# Swapping residues in an antibody against an HxlR family regulator

The target was an HxlR family transcriptional regulator from Eubacteriales.

Target sequence: MKELICLSINDGHCPVAAAFKLLEGKWKLPILWILTVNGGILRYQDLKRCIIGITNMMLTSSLKELERDGLVSRYQYNEMPPRVEYSLSEDGKKLFSIFDEIAKWGVELKRSKFNHDPKPEF

Starting antibody Fv, numbered sequentially along each chain: VH: EVQLVQSGAEVKKPGSSVKVSCKASGGTFRDYSISWVRQAPGQGLEWMGVIEPSPPYRNYAQKFQGRVTITADESTSTAYMELSSLRSEDTAVYYCARRDFDDGPESQVEYWGQGTLVTVSS VL: NFMLTQPHSVSESPGKTVTISCTRSSGNIGYVGVQWYQQRPGSAPTTVIYDDSKRPSGVPDRFSGSIDSSSNSASLTISGLKTEDEADYYCQSYDPSIDQVVFGGGTKLTVL

Every structure here was computed, and every verdict on binding is a prediction from scoring a modeled interface, not a measurement.

## Mutant 1

The first mutant paired heavy-chain D31N with light-chain V32A. The aspartate had grazed target Q45, and the valine target S61 and K64.

Predicted affinity increased, and both swaps were kept. The asparagine hydrogen-bonded to target K48 and N56, while the alanine only brushed K64. Those bonds may explain the gain, though neither swap was tested alone.

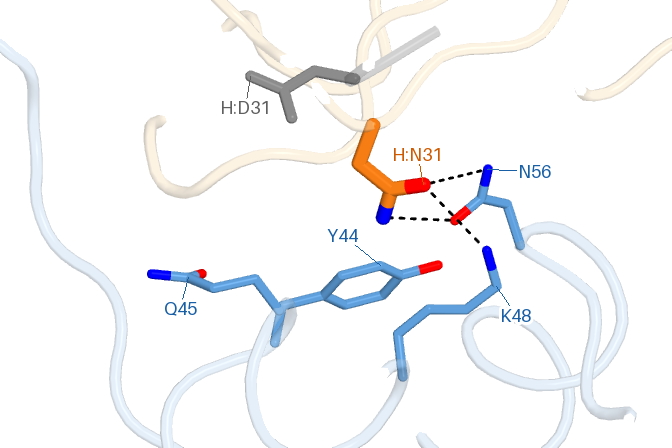
Heavy-chain D31N, old side chain gray and new orange, with target Y44, Q45, K48 and N56 in blue. Only one of the repeated predictions is pictured each time, with dashes for its possible hydrogen bonds; the text counts only contacts that most of the models share.

## Mutant 2

Heavy-chain N31S/D103V replaced that asparagine and a CDR-H3 aspartate salt-bridged to target R43.

By the score, this was far inferior to the best design so far. Both new residues made only glancing contacts. Heavy-chain D102 now packed against target Q45, apparently too little to offset the lost polar interactions.

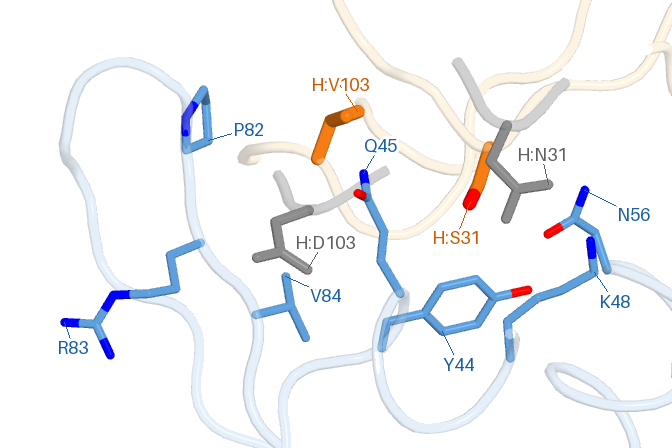
Heavy-chain N31S/D103V with target Q45, K48, N56, P82 and V84.

## Mutant 3

Heavy-chain D103I came with light-chain D52E/Y94R. The heavy-chain aspartate had paired with target R43, the light-chain one with K64 and R68, and the tyrosine had rested against target M57 and S61.

Predicted affinity decreased sharply. The complex could not be modeled reliably, leaving no contacts to explain why.

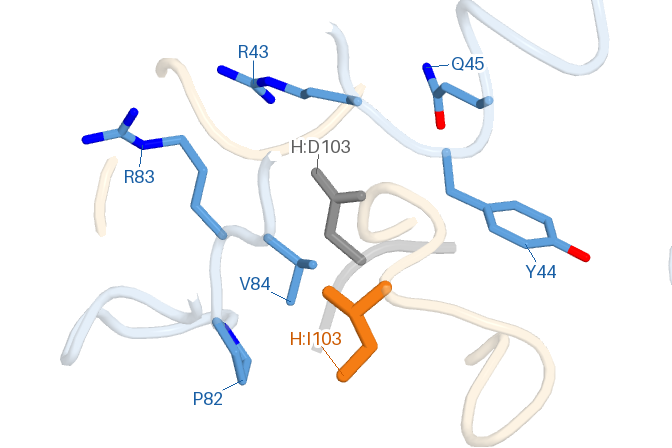
Heavy-chain D103I with target R43, Y44, Q45 and V84.

## Mutant 4

Heavy-chain F101L and light-chain Y94R replaced two aromatic residues, the first packed against target Y44, N56 and M57, the second against M57 and S61.

The mutant was far inferior by the score, and its placement was uncertain. The surface around target M57 may prefer broad rings to a smaller leucine or a charged arginine.

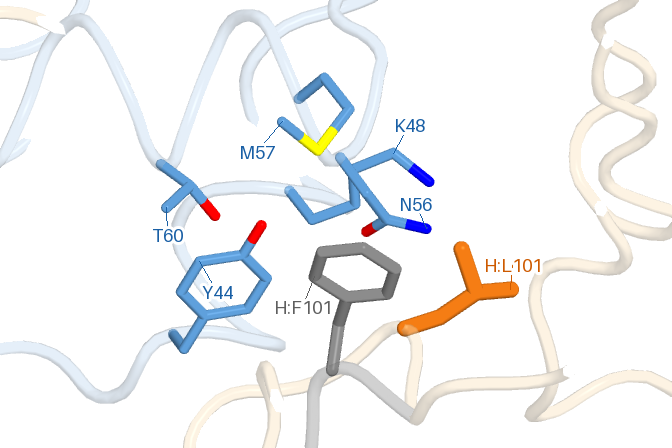
Heavy-chain F101L, overlaid on the earlier design's pose, with target Y44, N56 and M57.

## Mutant 5

Heavy-chain N31D/P53N restored aspartate where asparagine had bonded to target K48 and N56, and replaced a CDR-H2 proline with no lasting target contact.

Predicted affinity decreased. Yet the aspartate bonded to target Q45 and N56 and formed a salt bridge with K48, so its contacts did not explain the drop. Heavy-chain N53 stayed unengaged, and heavy-chain F101 lost its packing against target M57. Removing the proline may have loosened the loop.

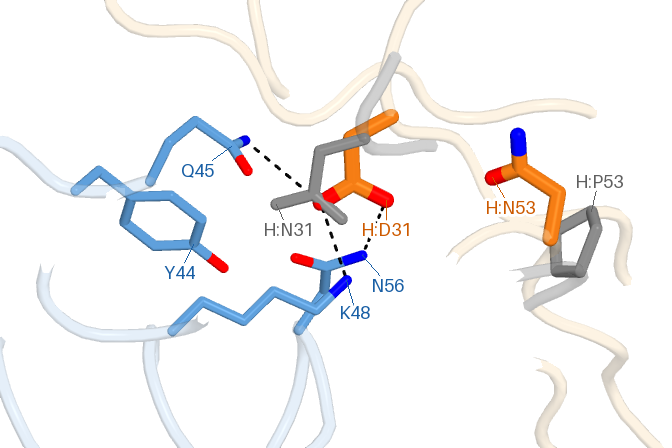
Heavy-chain N31D/P53N with target Y44, Q45, K48 and N56.

## Mutant 6

Heavy-chain E52D accompanied light-chain A32W. The glutamate had salt-bridged target K48, packed against T55 and N56, and hydrogen-bonded to N56. The alanine had skimmed target K64.

A large decrease in predicted affinity followed. The shorter aspartate held target N56 but lost K48, probably for lack of reach. The tryptophan lay against target S61 and E65, while heavy-chain N31 lost its hydrogen bonds.

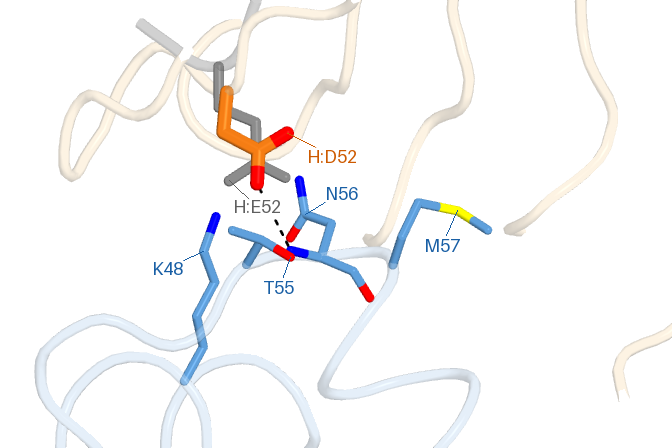
Heavy-chain E52D with target K48, T55, N56 and M57.

## Mutant 7

Heavy-chain F101M/D103G and light-chain Y94F altered both rings touching target M57, along with the aspartate paired with target R43.

This combination was far inferior by the score and gave no dependable binding geometry. Losing the heavy-chain ring and charge, with added flexibility from glycine, could have unsettled CDR-H3.

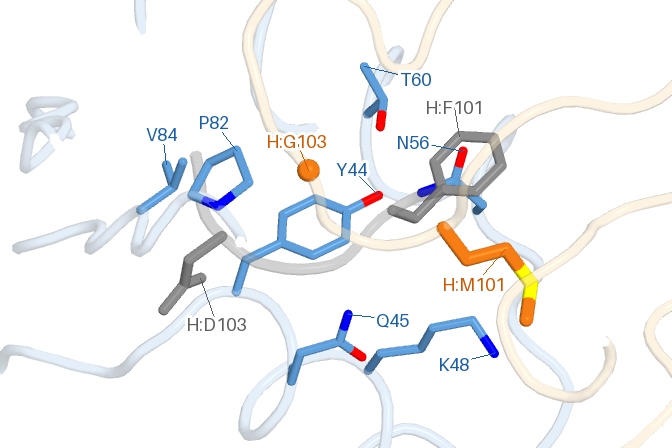
Heavy-chain F101M/D103G with target Y44, Q45, N56 and V84.

## Mutant 8

Heavy-chain S33D/G104T changed CDR-H1 and CDR-H3 residues that had no consistent contact with the target.

Predicted affinity increased, making this the best design so far. The aspartate merely brushed target M57, and the threonine P82 and V84. However, heavy-chain V50 took over from F101 against target M57, and heavy-chain D103 exchanged its salt bridge for hydrogen bonds to the backbone of target Y44 and Q45. The benefit may therefore have come from repositioning neighbors.

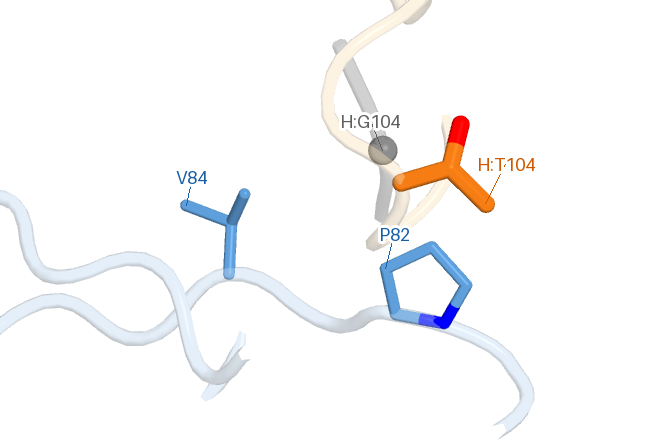
Heavy-chain G104T with target P82 and V84.

## Mutant 9

Heavy-chain E52M/D102L joined light-chain Y94W. The glutamate had engaged target K48, T55 and N56, the aspartate had grazed Y44 and Q45, and the tyrosine had met M57 and S61.

By the score, the result was far inferior. No trustworthy pose emerged, but methionine cannot form glutamate's salt bridge, which was one plausible cost.

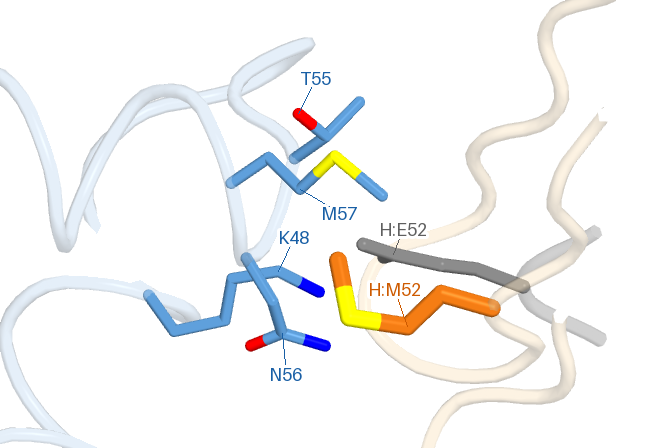
Heavy-chain E52M, overlaid on the earlier design's pose, with target K48, T55 and N56.

## Mutant 10

Heavy-chain Q108L and light-chain D99E replaced residues lightly touching target T60 and M58, respectively.

Predicted affinity decreased. The glutamate and light-chain Y94 and P96 all gained packing against target M58, but the leucine found no stable partner. Hydrogen bonds from heavy-chain N31 to target N56 and from heavy-chain D103 to target Q45 disappeared, perhaps outweighing that packing and a restored salt bridge to target R43.

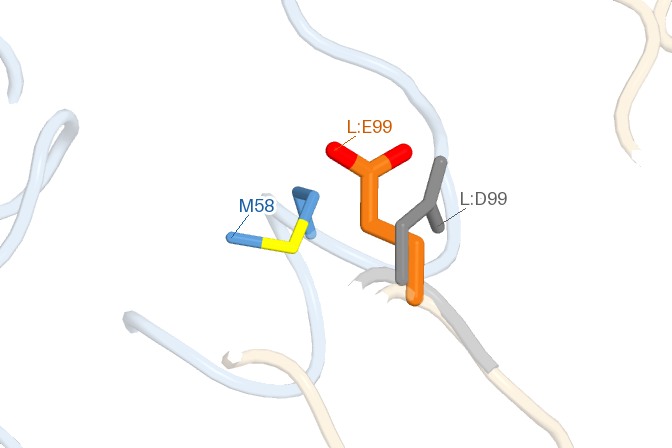
Light-chain D99E with target M58.

## Mutant 11

Heavy-chain Y57K/D102G removed a tyrosine lying against target T55 and an aspartate skimming Y44 and Q45.

Predicted affinity was essentially unchanged, and the swaps were not kept. The lysine bonded to the backbone of target I54 but sat near the like charge of target K48, effects that may have canceled. The glycine kept the same faint contacts.

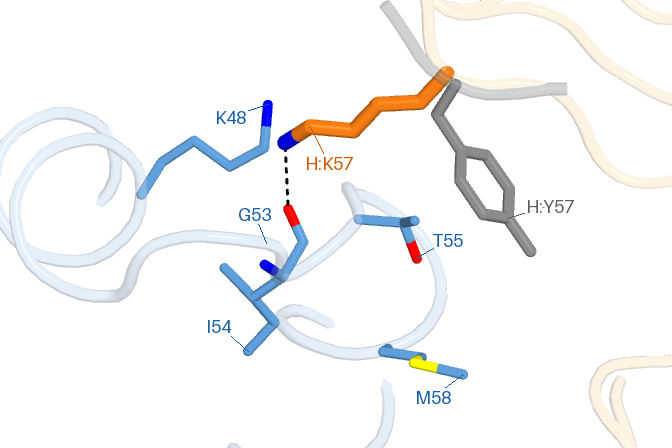
Heavy-chain Y57K with target K48, I54 and T55.

## Mutant 12

Light-chain Y94F/D99E/V101L reworked CDR-L3. The tyrosine had packed against target M57 and S61, the aspartate had grazed M58, and the valine had rested on M57.

The mutant was superior by the score, and all three swaps were carried forward. The phenylalanine and leucine preserved the earlier contacts, while light-chain F94, P96 and E99 closed around target M58. Fuller nonpolar coverage of the methionines probably helped, although mutant 10 showed that added M58 packing did not guarantee a gain. Heavy-chain D33 also acquired a hydrogen bond to target N56.

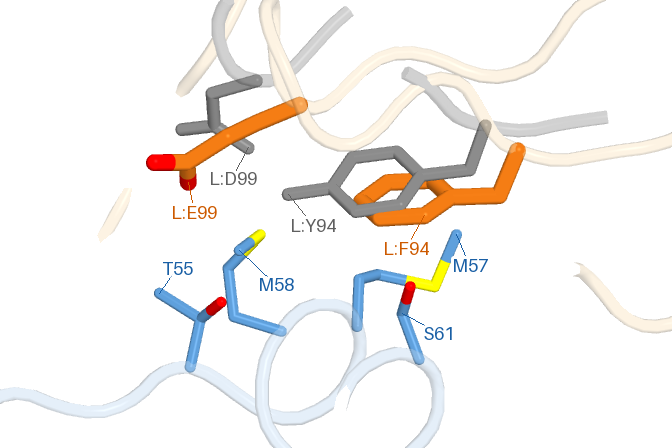
Light-chain Y94F/D99E with target M57, M58 and S61.

## Mutant 13

Heavy-chain E52A/D102S was combined with light-chain Y31F. The glutamate had held target K48, T55 and N56, and the aspartate had brushed Y44 and Q45. The tyrosine had lain along target E65, R68 and D69, hydrogen-bonding to D69.

Predicted affinity decreased steeply, and the binding mode was unresolved. Removing both the glutamate's carboxylate and the tyrosine's hydroxyl probably cost useful polar anchors.

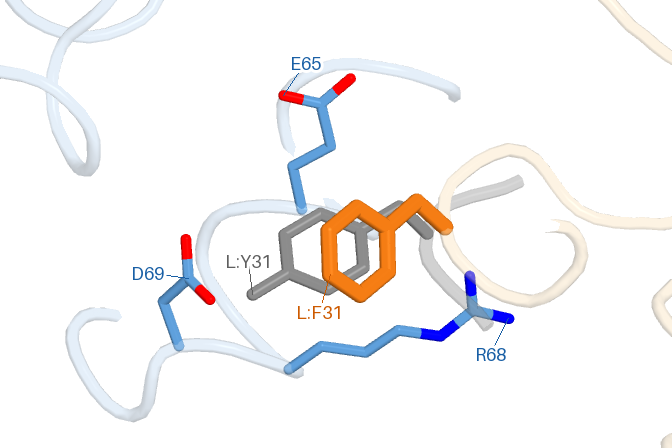
Light-chain Y31F with target E65, R68 and D69.

## Mutant 14

Heavy-chain E52Y/P55D and light-chain D52Y replaced the glutamate paired with target K48, a proline grazing that lysine, and an aspartate paired with target K64.

This mutant proved far inferior by the score. Heavy-chain Y52 packed only against target T55, and the other new residues made no sustained contact. Losing both lysine salt bridges was a likely cause.

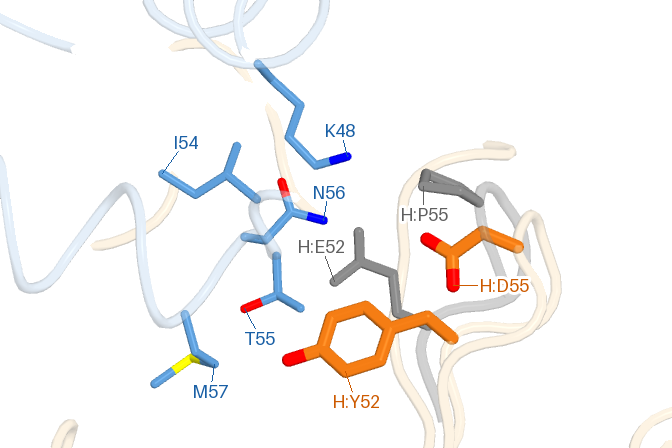
Heavy-chain E52Y/P55D with target K48, T55 and N56.

## What this target wants from a binder

Mutant 12 was the overall best, with predicted affinity far above the start. It carried heavy-chain D31N/S33D/G104T and light-chain V32A/Y94F/D99E/V101L.

Its sequence: VH: EVQLVQSGAEVKKPGSSVKVSCKASGGTFRNYDISWVRQAPGQGLEWMGVIEPSPPYRNYAQKFQGRVTITADESTSTAYMELSSLRSEDTAVYYCARRDFDDTPESQVEYWGQGTLVTVSS VL: NFMLTQPHSVSESPGKTVTISCTRSSGNIGYAGVQWYQQRPGSAPTTVIYDDSKRPSGVPDRFSGSIDSSSNSASLTISGLKTEDEADYYCQSFDPSIEQLVFGGGTKLTVL

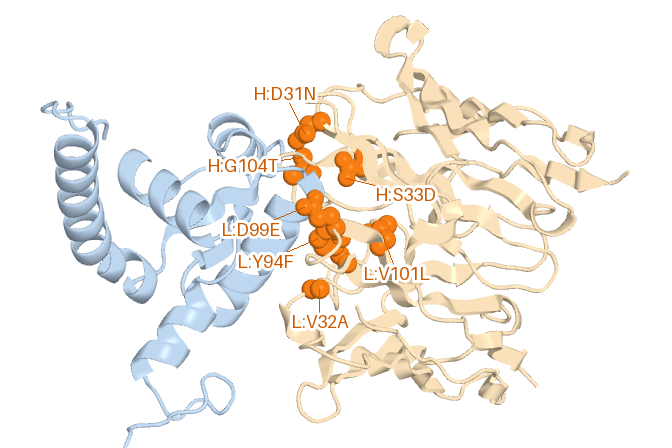
The whole final complex, target pale blue and binder pale orange, with side chains that differ from the start as orange spheres.

The predictions favored acids facing the target's lysines: heavy-chain E52 at K48, and light-chain D51 and D52 at K64. They also favored hydrogen-bonding side chains, with heavy-chain N31 and D33 at target N56, heavy-chain D103 at the backbone of target Y44 and Q45, and light-chain Y31 at target D69.

For packing, the preferred design placed the ring of heavy-chain F101 against target Y44 and N56. It covered target M57 and M58 with nonpolar light-chain F94, P96 and L101, plus the long side chain of light-chain E99.

The predictions argued against shortening or neutralizing heavy-chain E52, replacing heavy-chain F101 or D103, and putting arginine or tryptophan at light-chain position 94. Every mutant with such a swap was far inferior by the score, though each carried other swaps that could share the blame.